Antibody Fv design against CD80

Target, CD80: VIHVTKEVKEVATLSCGYNVSVEELEQTRIYWQKDKKMVLTMMSGDLNIWPEYKNRTIFDITNNLSIMILGLRPSDEGTYECVVLKYEKGAFKREHLAEVTLSVKA

Starting Fv, heavy and light variable domains: VH: EVQLQQSGAELVKPGSSVKISCKTSGDSLNYRRMNWVKQSHGKSLEWIGNILPYLDYIRYNQKFKGKATLTVDKSSSTAYIQLNSLTSEDSAVYYCARFEYDLDTPPFYYFAYWGQGTTLTVSS VL: DIVMTQSPASLSASVGDTVTITCRASEFISDGLTWYQQKQGGSPQLLVYAASKLGDAVPSRFSGSGSGTQFSLKINRLQPEDFGTYYCQHGAFGRYAFGGGTKLEIK

Backbone model:
């Protein structure tokens, strides 16, 4: 488990610690969740960001599938999970799981 | 609501090129694939390819490599297909289309949004 | 490449009839089969996805069934607005294929 501590109004970068090549995109699904609620999904490269995070979250495939959360709020504090699924033999299987705890100081 | 508006019908001579546009409203073009589909007169639908703008990722049906070129103008939310070295075999209706998929099953994609189609006639 | 084989190519029927259209995939696709309806002068429209799930606002007289490689679309109590062309489709992993279509004509 990785711990990140940042201050209100700063930027947090949360790494998934997993690399995906362009050639693997079609077989890959990625979910970022906070406390079991969706932050964003990537489905074969197509990106969906949930409304609470729209315009304040940047997803970077080239940087270990990281998310950057801009303009931190106290409510951003929590446990974030990155789940990577790969399609194998007729089903998506969990290939990777990363957990990052974010603390936001006033 | 996603809406796809295509450019108008084209009548062109063999050997020329044509560029068909597809403007997206109601959502950003940047983060989603735009697909192109050919429908020959009275015949089946054929997938030509798609483009995913934010990754500059383009995939072609092998049959259409060299015939079709897919591009996007992100500032105008407009996707394009250019067709080169036209012959009568290229006469068809061309559609742009956007995917959806079912999260509960393997990643099956279906075309949920379609443009109105652009008729291309290549006459000798 | 995956091949979707659709039959019949054309079908004549009367209002009130029940008709069945079939689609066969050249490989196992689980329930990854989509049906479209295309009316004259229009673009294709989603009818059924995931083999059996109805699209939004699609009448319940339409039903899809099948899995694996064999699929069917059934239309009960045909209405005048149901005449047109029907296509099956599979799409995954850069392979997006349509059946040859079934033209449903009024008798």
């Amino acid at each position: 488990v990785i711990h990140v501590t940042k201050e209100v109004k700063e930027v947090a970068t949360l790494s998934c610690g997993y690399n995906v090549s362009v050639e693997e995109l079609e077989q890959t699904r990625i979910y970022w969740q906070k406390d079991k609620k969706m932050v964003l999904t990537m489905m074969s490269g197509d990106l969906n960001i949930w409304p609470e995070y729209k315009n304040r979250t940047i997803f970077d495939i080239t940087n270990n599938l990281s998310i950057m959360i801009l303009g931190l709020r106290p409510s951003d504090e929590g446990t974030y999970e990155c789940v990577v699924l790969k399609y194998e033999k007729g089903a998506f299987k969990r290939e990777h799981l990363a957990e990052v705890t974010l603390s936001v100081k006033a | 609501e996603v809406q796809l508006q295509q450019s108008g019908a084209e009548l062109v001579k063999p050997g020329s090129s044509v560029k068909i546009s597809c403007k997206t409203s109601g959502d950003s073009l940047n983060y989603r694939r735009m697909n192109w589909v050919k429908q020959s007169h009275g015949k089946s639908l054929e997938w030509i390819g798609n483009i995913l703008p934010y990754l500059d990722y383009i995939r072609y049906n092998q049959k259409f490599k060299g015939k079709a070129t897919l591009t996007v103008d992100k500032s105008s939310s407009t996707a394009y297909i250019q067709l080169n070295s036209l012959t009568s075999e290229d006469s068809a209706v061309y559609y742009c289309a956007r995917f959806e998929y079912d999260l509960d099953t393997p990643p099956f994609y279906y075309f949920a949004y379609w443009g109105q189609g652009t008729t291309l006639t290549v006459s000798s | 490449d995956i091949v979707m084989t659709q039959s019949p190519a054309s079908l004549s029927a009367s209002v009130g009839d029940t008709v069945t259209i079939t689609c066969r995939a050249s490989e196992f696709i689980s329930d990854g089969l989509t049906w479209y309806q295309q009316k004259q002068g229009g673009s294709p429209q989603l009818l059924v996805y995931a083999a059996s799930k109805l699209g939004d606002a699609v009448p319940s007289r339409f039903s899809g069934s099948g899995s694996g490689t064999q699929f069917s679309l059934k239309i009960n109590r045909l209405q005048p607005e149901d005449f047109g062309t029907y296509y099956c489709q599979h799409g995954a992993f850069g392979r997006y294929a349509f059946g040859g279509g079934t033209k449903l004509e009024i008798k």

Numbering is sequential along each chain rather than by an antibody scheme. Binder residues carry the prefix H: or L:, and unprefixed residues belong to the target. The site spans a helical stretch (V22, E26, Q27), the segment from M43 to N48, loop residue I61, and the strand aromatics Y87 and F92, with R29 nearby. All structures and binding effects here are model predictions, and experiments might show something different.

Each step mutates the incumbent, the best design so far, and is compared with it.

The first step is H:Y31F + H:Y57G + H:P107R, and computed binding goes down. In CDR-H1, H:F31 keeps the tyrosine's backbone hydrogen bond and packing with L47. H:G57 in CDR-H2 gives up contact with V22, and H:R107 in CDR-H3 only grazes R29 and F92, where the proline lay against Y87 and F92. H:Y54 also loses its hydrogen bond to the G45 backbone. Lost packing is a plausible cause, though no mutation is isolated.

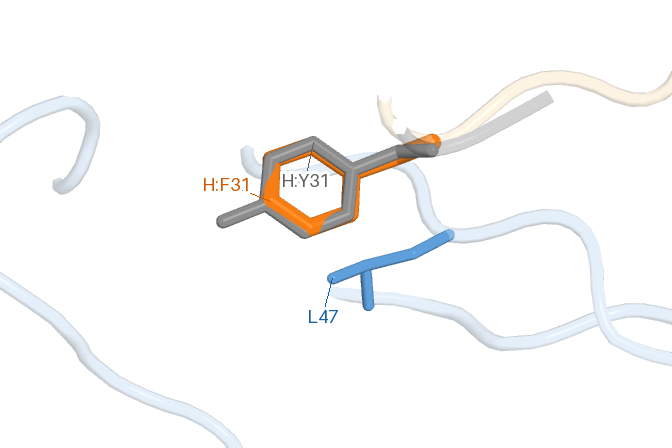
H:Y31F beside L47, with the old side chain gray, the new one orange and the target blue. These views use one predicted model apiece and draw its polar contacts as dashes; some don't hold up in repeat predictions, and the text doesn't count them.

With H:Y54Q + H:D102Q, computed binding falls. H:Q54 still meets I61 but lacks the tyrosine's hydrogen bond to the G45 backbone. H:Q102 forms a backbone hydrogen bond to R29, while H:L103 leaves M43. The new bond apparently does not cover the losses.

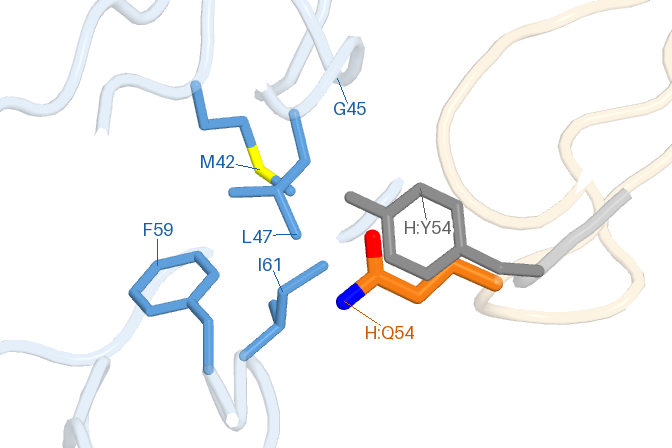
H:Y54Q among M42, G45, L47, F59 and I61.

H:R33A alone lowers computed binding. This CDR-H1 arginine forms salt bridges with E26 and D46 and a hydrogen bond to the S44 backbone. Alanine retains only the main-chain bond to D46, and H:Y54 switches from the G45 backbone to that of F59. A methyl group seems too small to engage this part of the site.

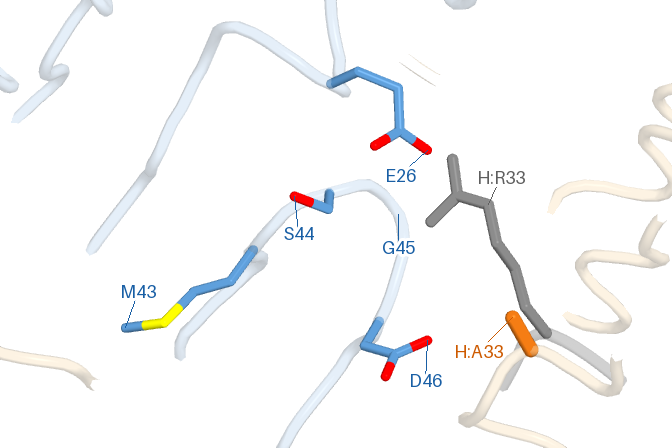
H:R33A with E26 and the segment from M43 to D46.

H:L55K + H:P106D sends computed binding sharply down. The variant cannot be placed reliably, so its contacts are unknown. Both mutations put a charge where a nonpolar residue met a hydrophobic partner, H:L55 at I61 and H:P106 at Y87, but their effects cannot be separated.

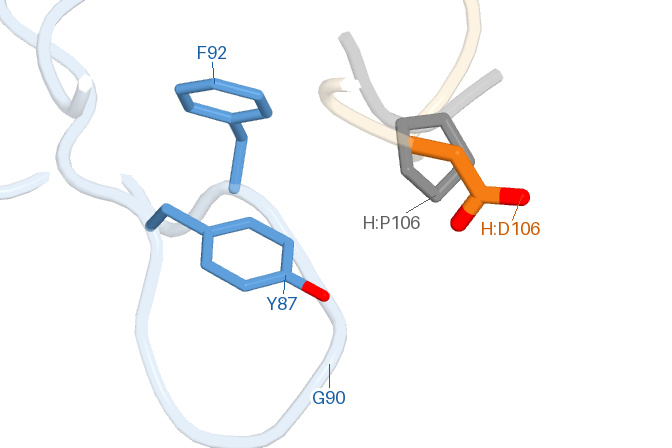
H:P106D with Y87, G90 and F92.

H:R33Y leaves computed binding about level. The salt bridges go, but tyrosine keeps the hydrogen bonds to the S44 backbone and D46, and rests against G45 and D46. H:L55 also picks up L25. Taken with the alanine result, this suggests that reach and hydrogen bonding matter more here than positive charge.

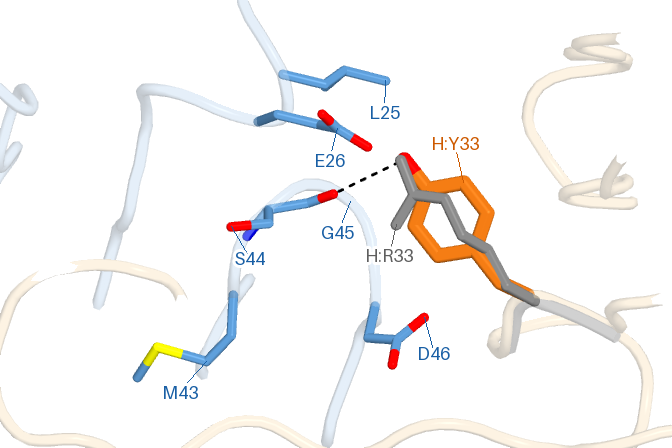
H:R33Y with L25, E26 and the segment from M43 to D46.

For H:R32S + H:Y54L + L:F93E, computed binding drops steeply, and the binder's position is too uncertain to read contacts. In the incumbent, H:R32 engages D46 and N48, H:Y54 engages G45 and I61, and L:F93 in CDR-L3 covers E26, Q27 and Y87. A glutamate beside E26 could be repelled, but any of these changes may contribute.

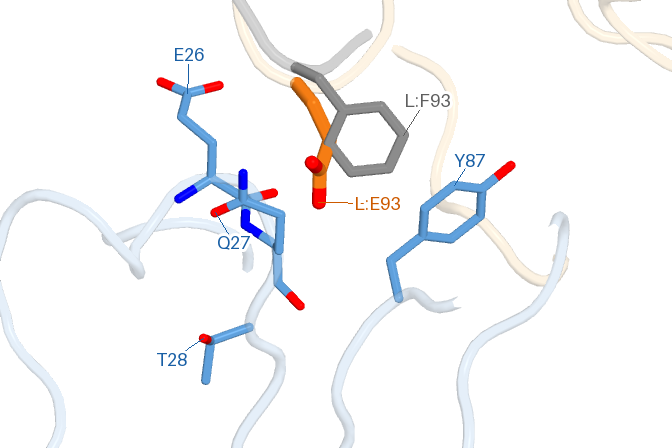
L:F93E laid onto the earlier design's pose, near E26, Q27, T28 and Y87.

H:P106D + H:P107G + H:Y109E raises computed binding, and this variant becomes the incumbent. In place of the prolines' aromatic contacts, H:D106 lies against F92 and H:G107 makes a backbone hydrogen bond to R29. H:E109 loses the tyrosine's bond to S44 and only brushes R29. H:R33 and H:Y101 draw against D46, with H:Y101 adding a hydrogen bond, while H:R33 lets go of S44, H:Y57 of V22 and H:L103 of M43. Removing the prolines may let CDR-H3 settle differently, with added negative charge suiting R29. The credit belongs to the set, but H:P106D is evidently acceptable in this company.

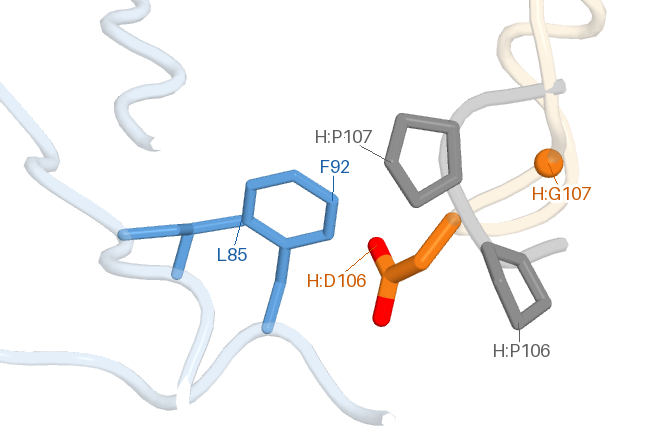
H:P107G and H:P106D near L85 and F92, with the old binder laid onto the new pose.

Computed binding goes up with L:S30G + L:A92V, and both are carried forward. Position L:30 in CDR-L1 has no lasting target contact before or after. In CDR-L3, valine reaches Y87, which alanine did not. That added nonpolar contact is the likelier explanation, although an indirect effect of the glycine remains possible.

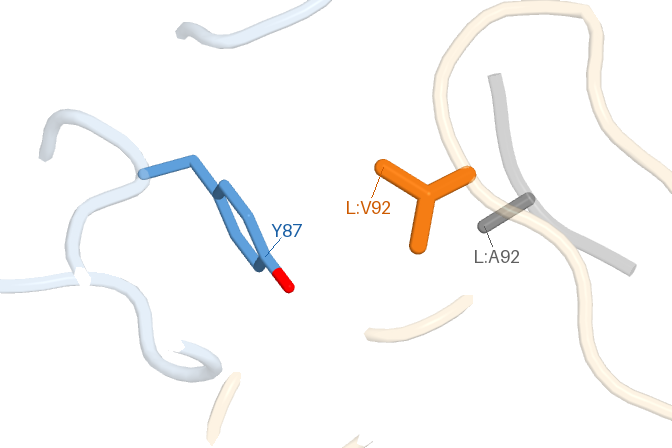
L:A92V next to Y87.

L:F93P lifts computed binding and gives a new incumbent. Proline touches the same residues as the phenylalanine it replaces: E26, Q27, Y87 and F92. Elsewhere H:Y57 regains V22, H:R59 leans against E26 and H:L103 meets the target's Y31. The compact, rigid ring may steady CDR-L3 and let neighboring loops sit closer.

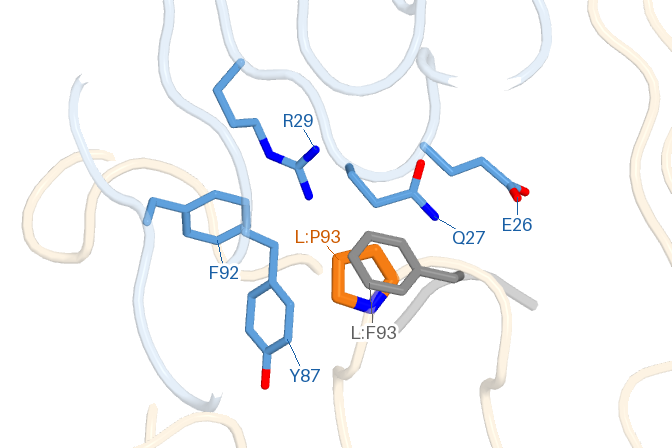
L:F93P with E26, Q27, R29, Y87 and F92.

H:T105I + L:G32F makes little difference to computed binding, so the incumbent stays. H:I105 loses the threonine's faint contact with F92. L:F32 in CDR-L1 spreads over Y87, G90, A91 and F92, which glycine did not reach. H:L103 moves from Y31 to M43 and H:D106 gains a backbone bond to R29, but H:F108 leaves Y87 and H:R32 loses its bond to N48. Gains and losses appear to cancel.

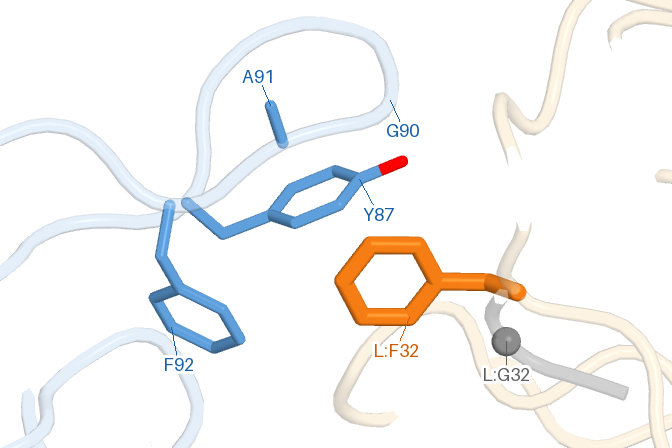
L:G32F beside Y87, G90, A91 and F92.

After H:G107W, computed binding is essentially unchanged. Tryptophan keeps the backbone bond to R29 and adds contact with R29, Y31, M43, L85 and F92. However, H:L103 loses Y31 and H:D106 loses L85. There is room for a large ring, but it seems partly to take over surface its neighbors already covered.

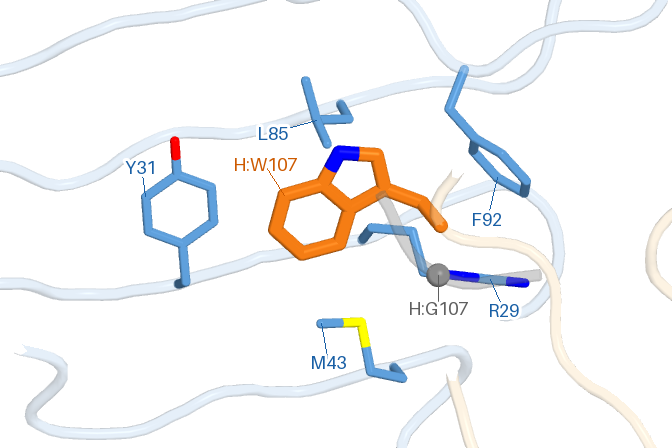
H:G107W among R29, Y31, M43, L85 and F92.

H:I58T + L:G32F also holds computed binding about steady. Neither residue at H:58 engages the target. L:F32 covers the same patch as before, and the H:R32 bond to N48 and the contacts of H:L103 with Y31 and H:F108 with Y87 again disappear. A salt bridge from H:R33 to E26 and a bond from H:Y101 to the M43 backbone bring no net benefit.

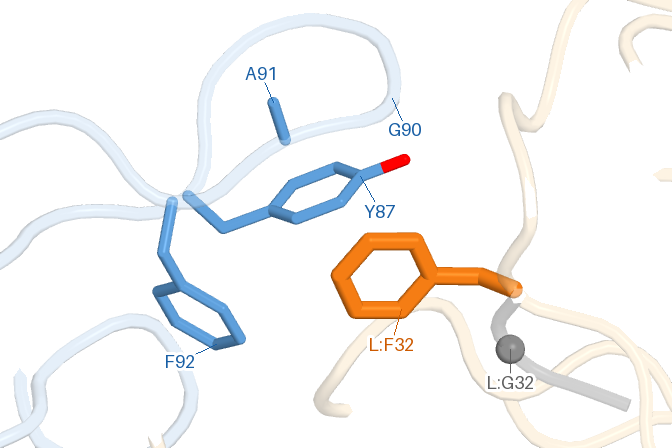
L:G32F, from the variant with H:I58T, near Y87, G90, A91 and F92.

L:G32F by itself produces no appreciable change in computed binding. The ring's new contacts, the H:Y101 bond and the same losses all recur, which ties the exchange to this mutation. L:F32 probably competes with H:F108 for Y87.

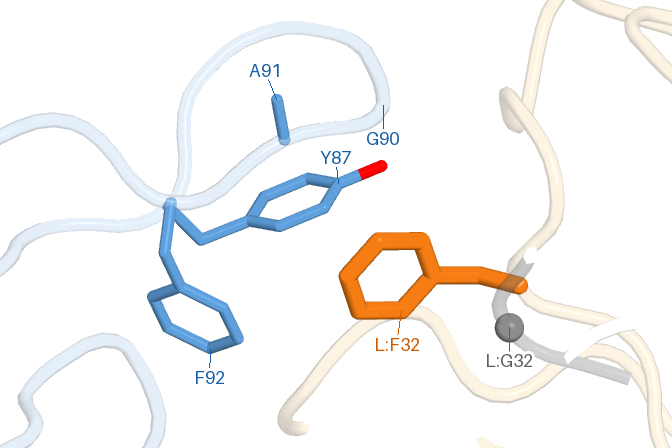
L:G32F alone, with Y87, G90, A91 and F92.

H:Y101S + H:F108L + H:E109T brings computed binding down. H:S101 hardly reaches N48, whereas tyrosine covered M43 and D46 and hydrogen bonded to D46. H:L108 preserves contact with Y87 and F92. In the incumbent, H:E109 has come to form a salt bridge with R29 and a hydrogen bond to S44, and threonine makes neither. H:R33 also shifts from D46 toward E26 and S44. The losses at H:101 and H:109 are the likeliest causes, though neither is tested alone.

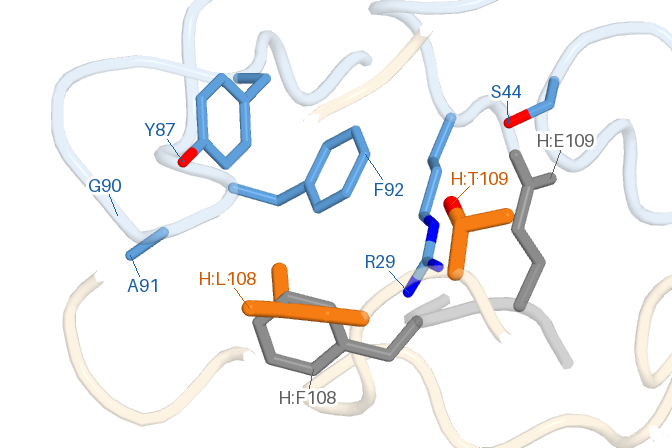
H:F108L and H:E109T with R29, S44, Y87 and F92.

With H:P53A + L:D31Y + L:G91S, computed binding stays much the same. H:53 and L:91 remain clear of the target, and L:31 only skims G90 as either residue. Added contacts elsewhere, such as H:Y57 with E26, do not shift the balance, and the incumbent is retained.

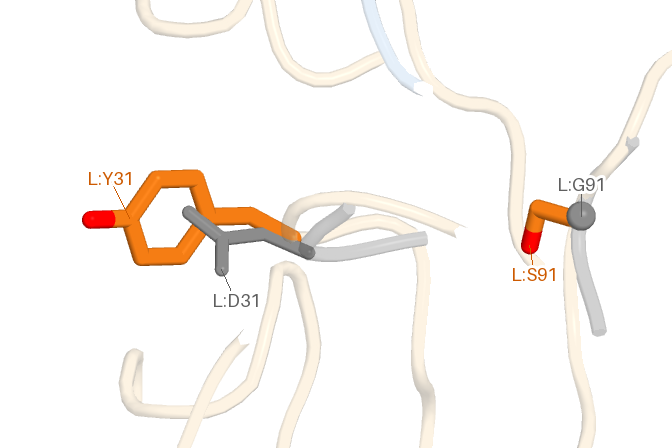
L:D31Y and L:G91S, with no target residue close enough to be drawn.

The best design overall carries H:P106D + H:P107G + H:Y109E + L:S30G + L:A92V + L:F93P. Its computed binding is far above that of the start, and its interface is predicted with confidence.

Final Fv: VH: EVQLQQSGAELVKPGSSVKISCKTSGDSLNYRRMNWVKQSHGKSLEWIGNILPYLDYIRYNQKFKGKATLTVDKSSSTAYIQLNSLTSEDSAVYYCARFEYDLDTDGFEYFAYWGQGTTLTVSS VL: DIVMTQSPASLSASVGDTVTITCRASEFIGDGLTWYQQKQGGSPQLLVYAASKLGDAVPSRFSGSGSGTQFSLKINRLQPEDFGTYYCQHGVPGRYAFGGGTKLEIK

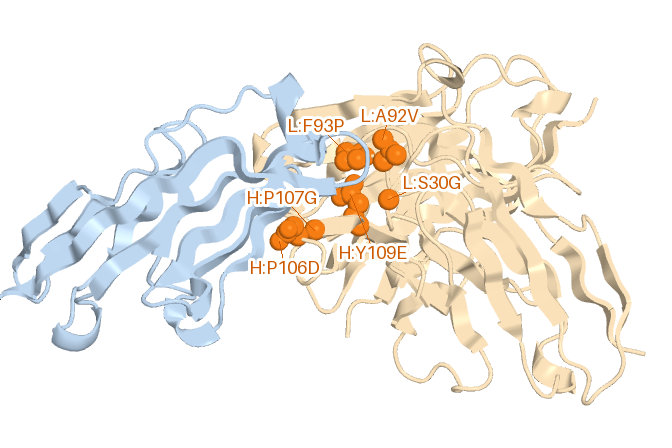
The final complex, with CD80 pale blue, the binder pale orange and side chains that differ from the start as orange spheres.

The predictions favor a binder that holds the segment from S44 to N48 through hydrogen bonds and close packing. H:Y31, H:R32, H:Y54 and H:Y101 contribute here, and H:33 needs a large side chain able to hydrogen bond, such as arginine or tyrosine. The favored design pairs charges at H:R59 with E26 and H:E109 with R29, and also binds R29 through the backbone of H:107. It covers Y87 and F92 with H:F108 and the compact nonpolar L:V92 and L:P93, while H:L55 and H:Y57 meet I61 and V22.

The predictions argue against alanine at H:33. Less certainly, since these changes come in combinations, they disfavor shortening H:32, H:57, H:101 or H:109, replacing H:Y54, and putting lysine at H:55 or glutamate at L:93. Extra aromatic bulk at H:107 or L:32 is tolerated but brings no predicted gain, apparently because it displaces contacts the binder already makes.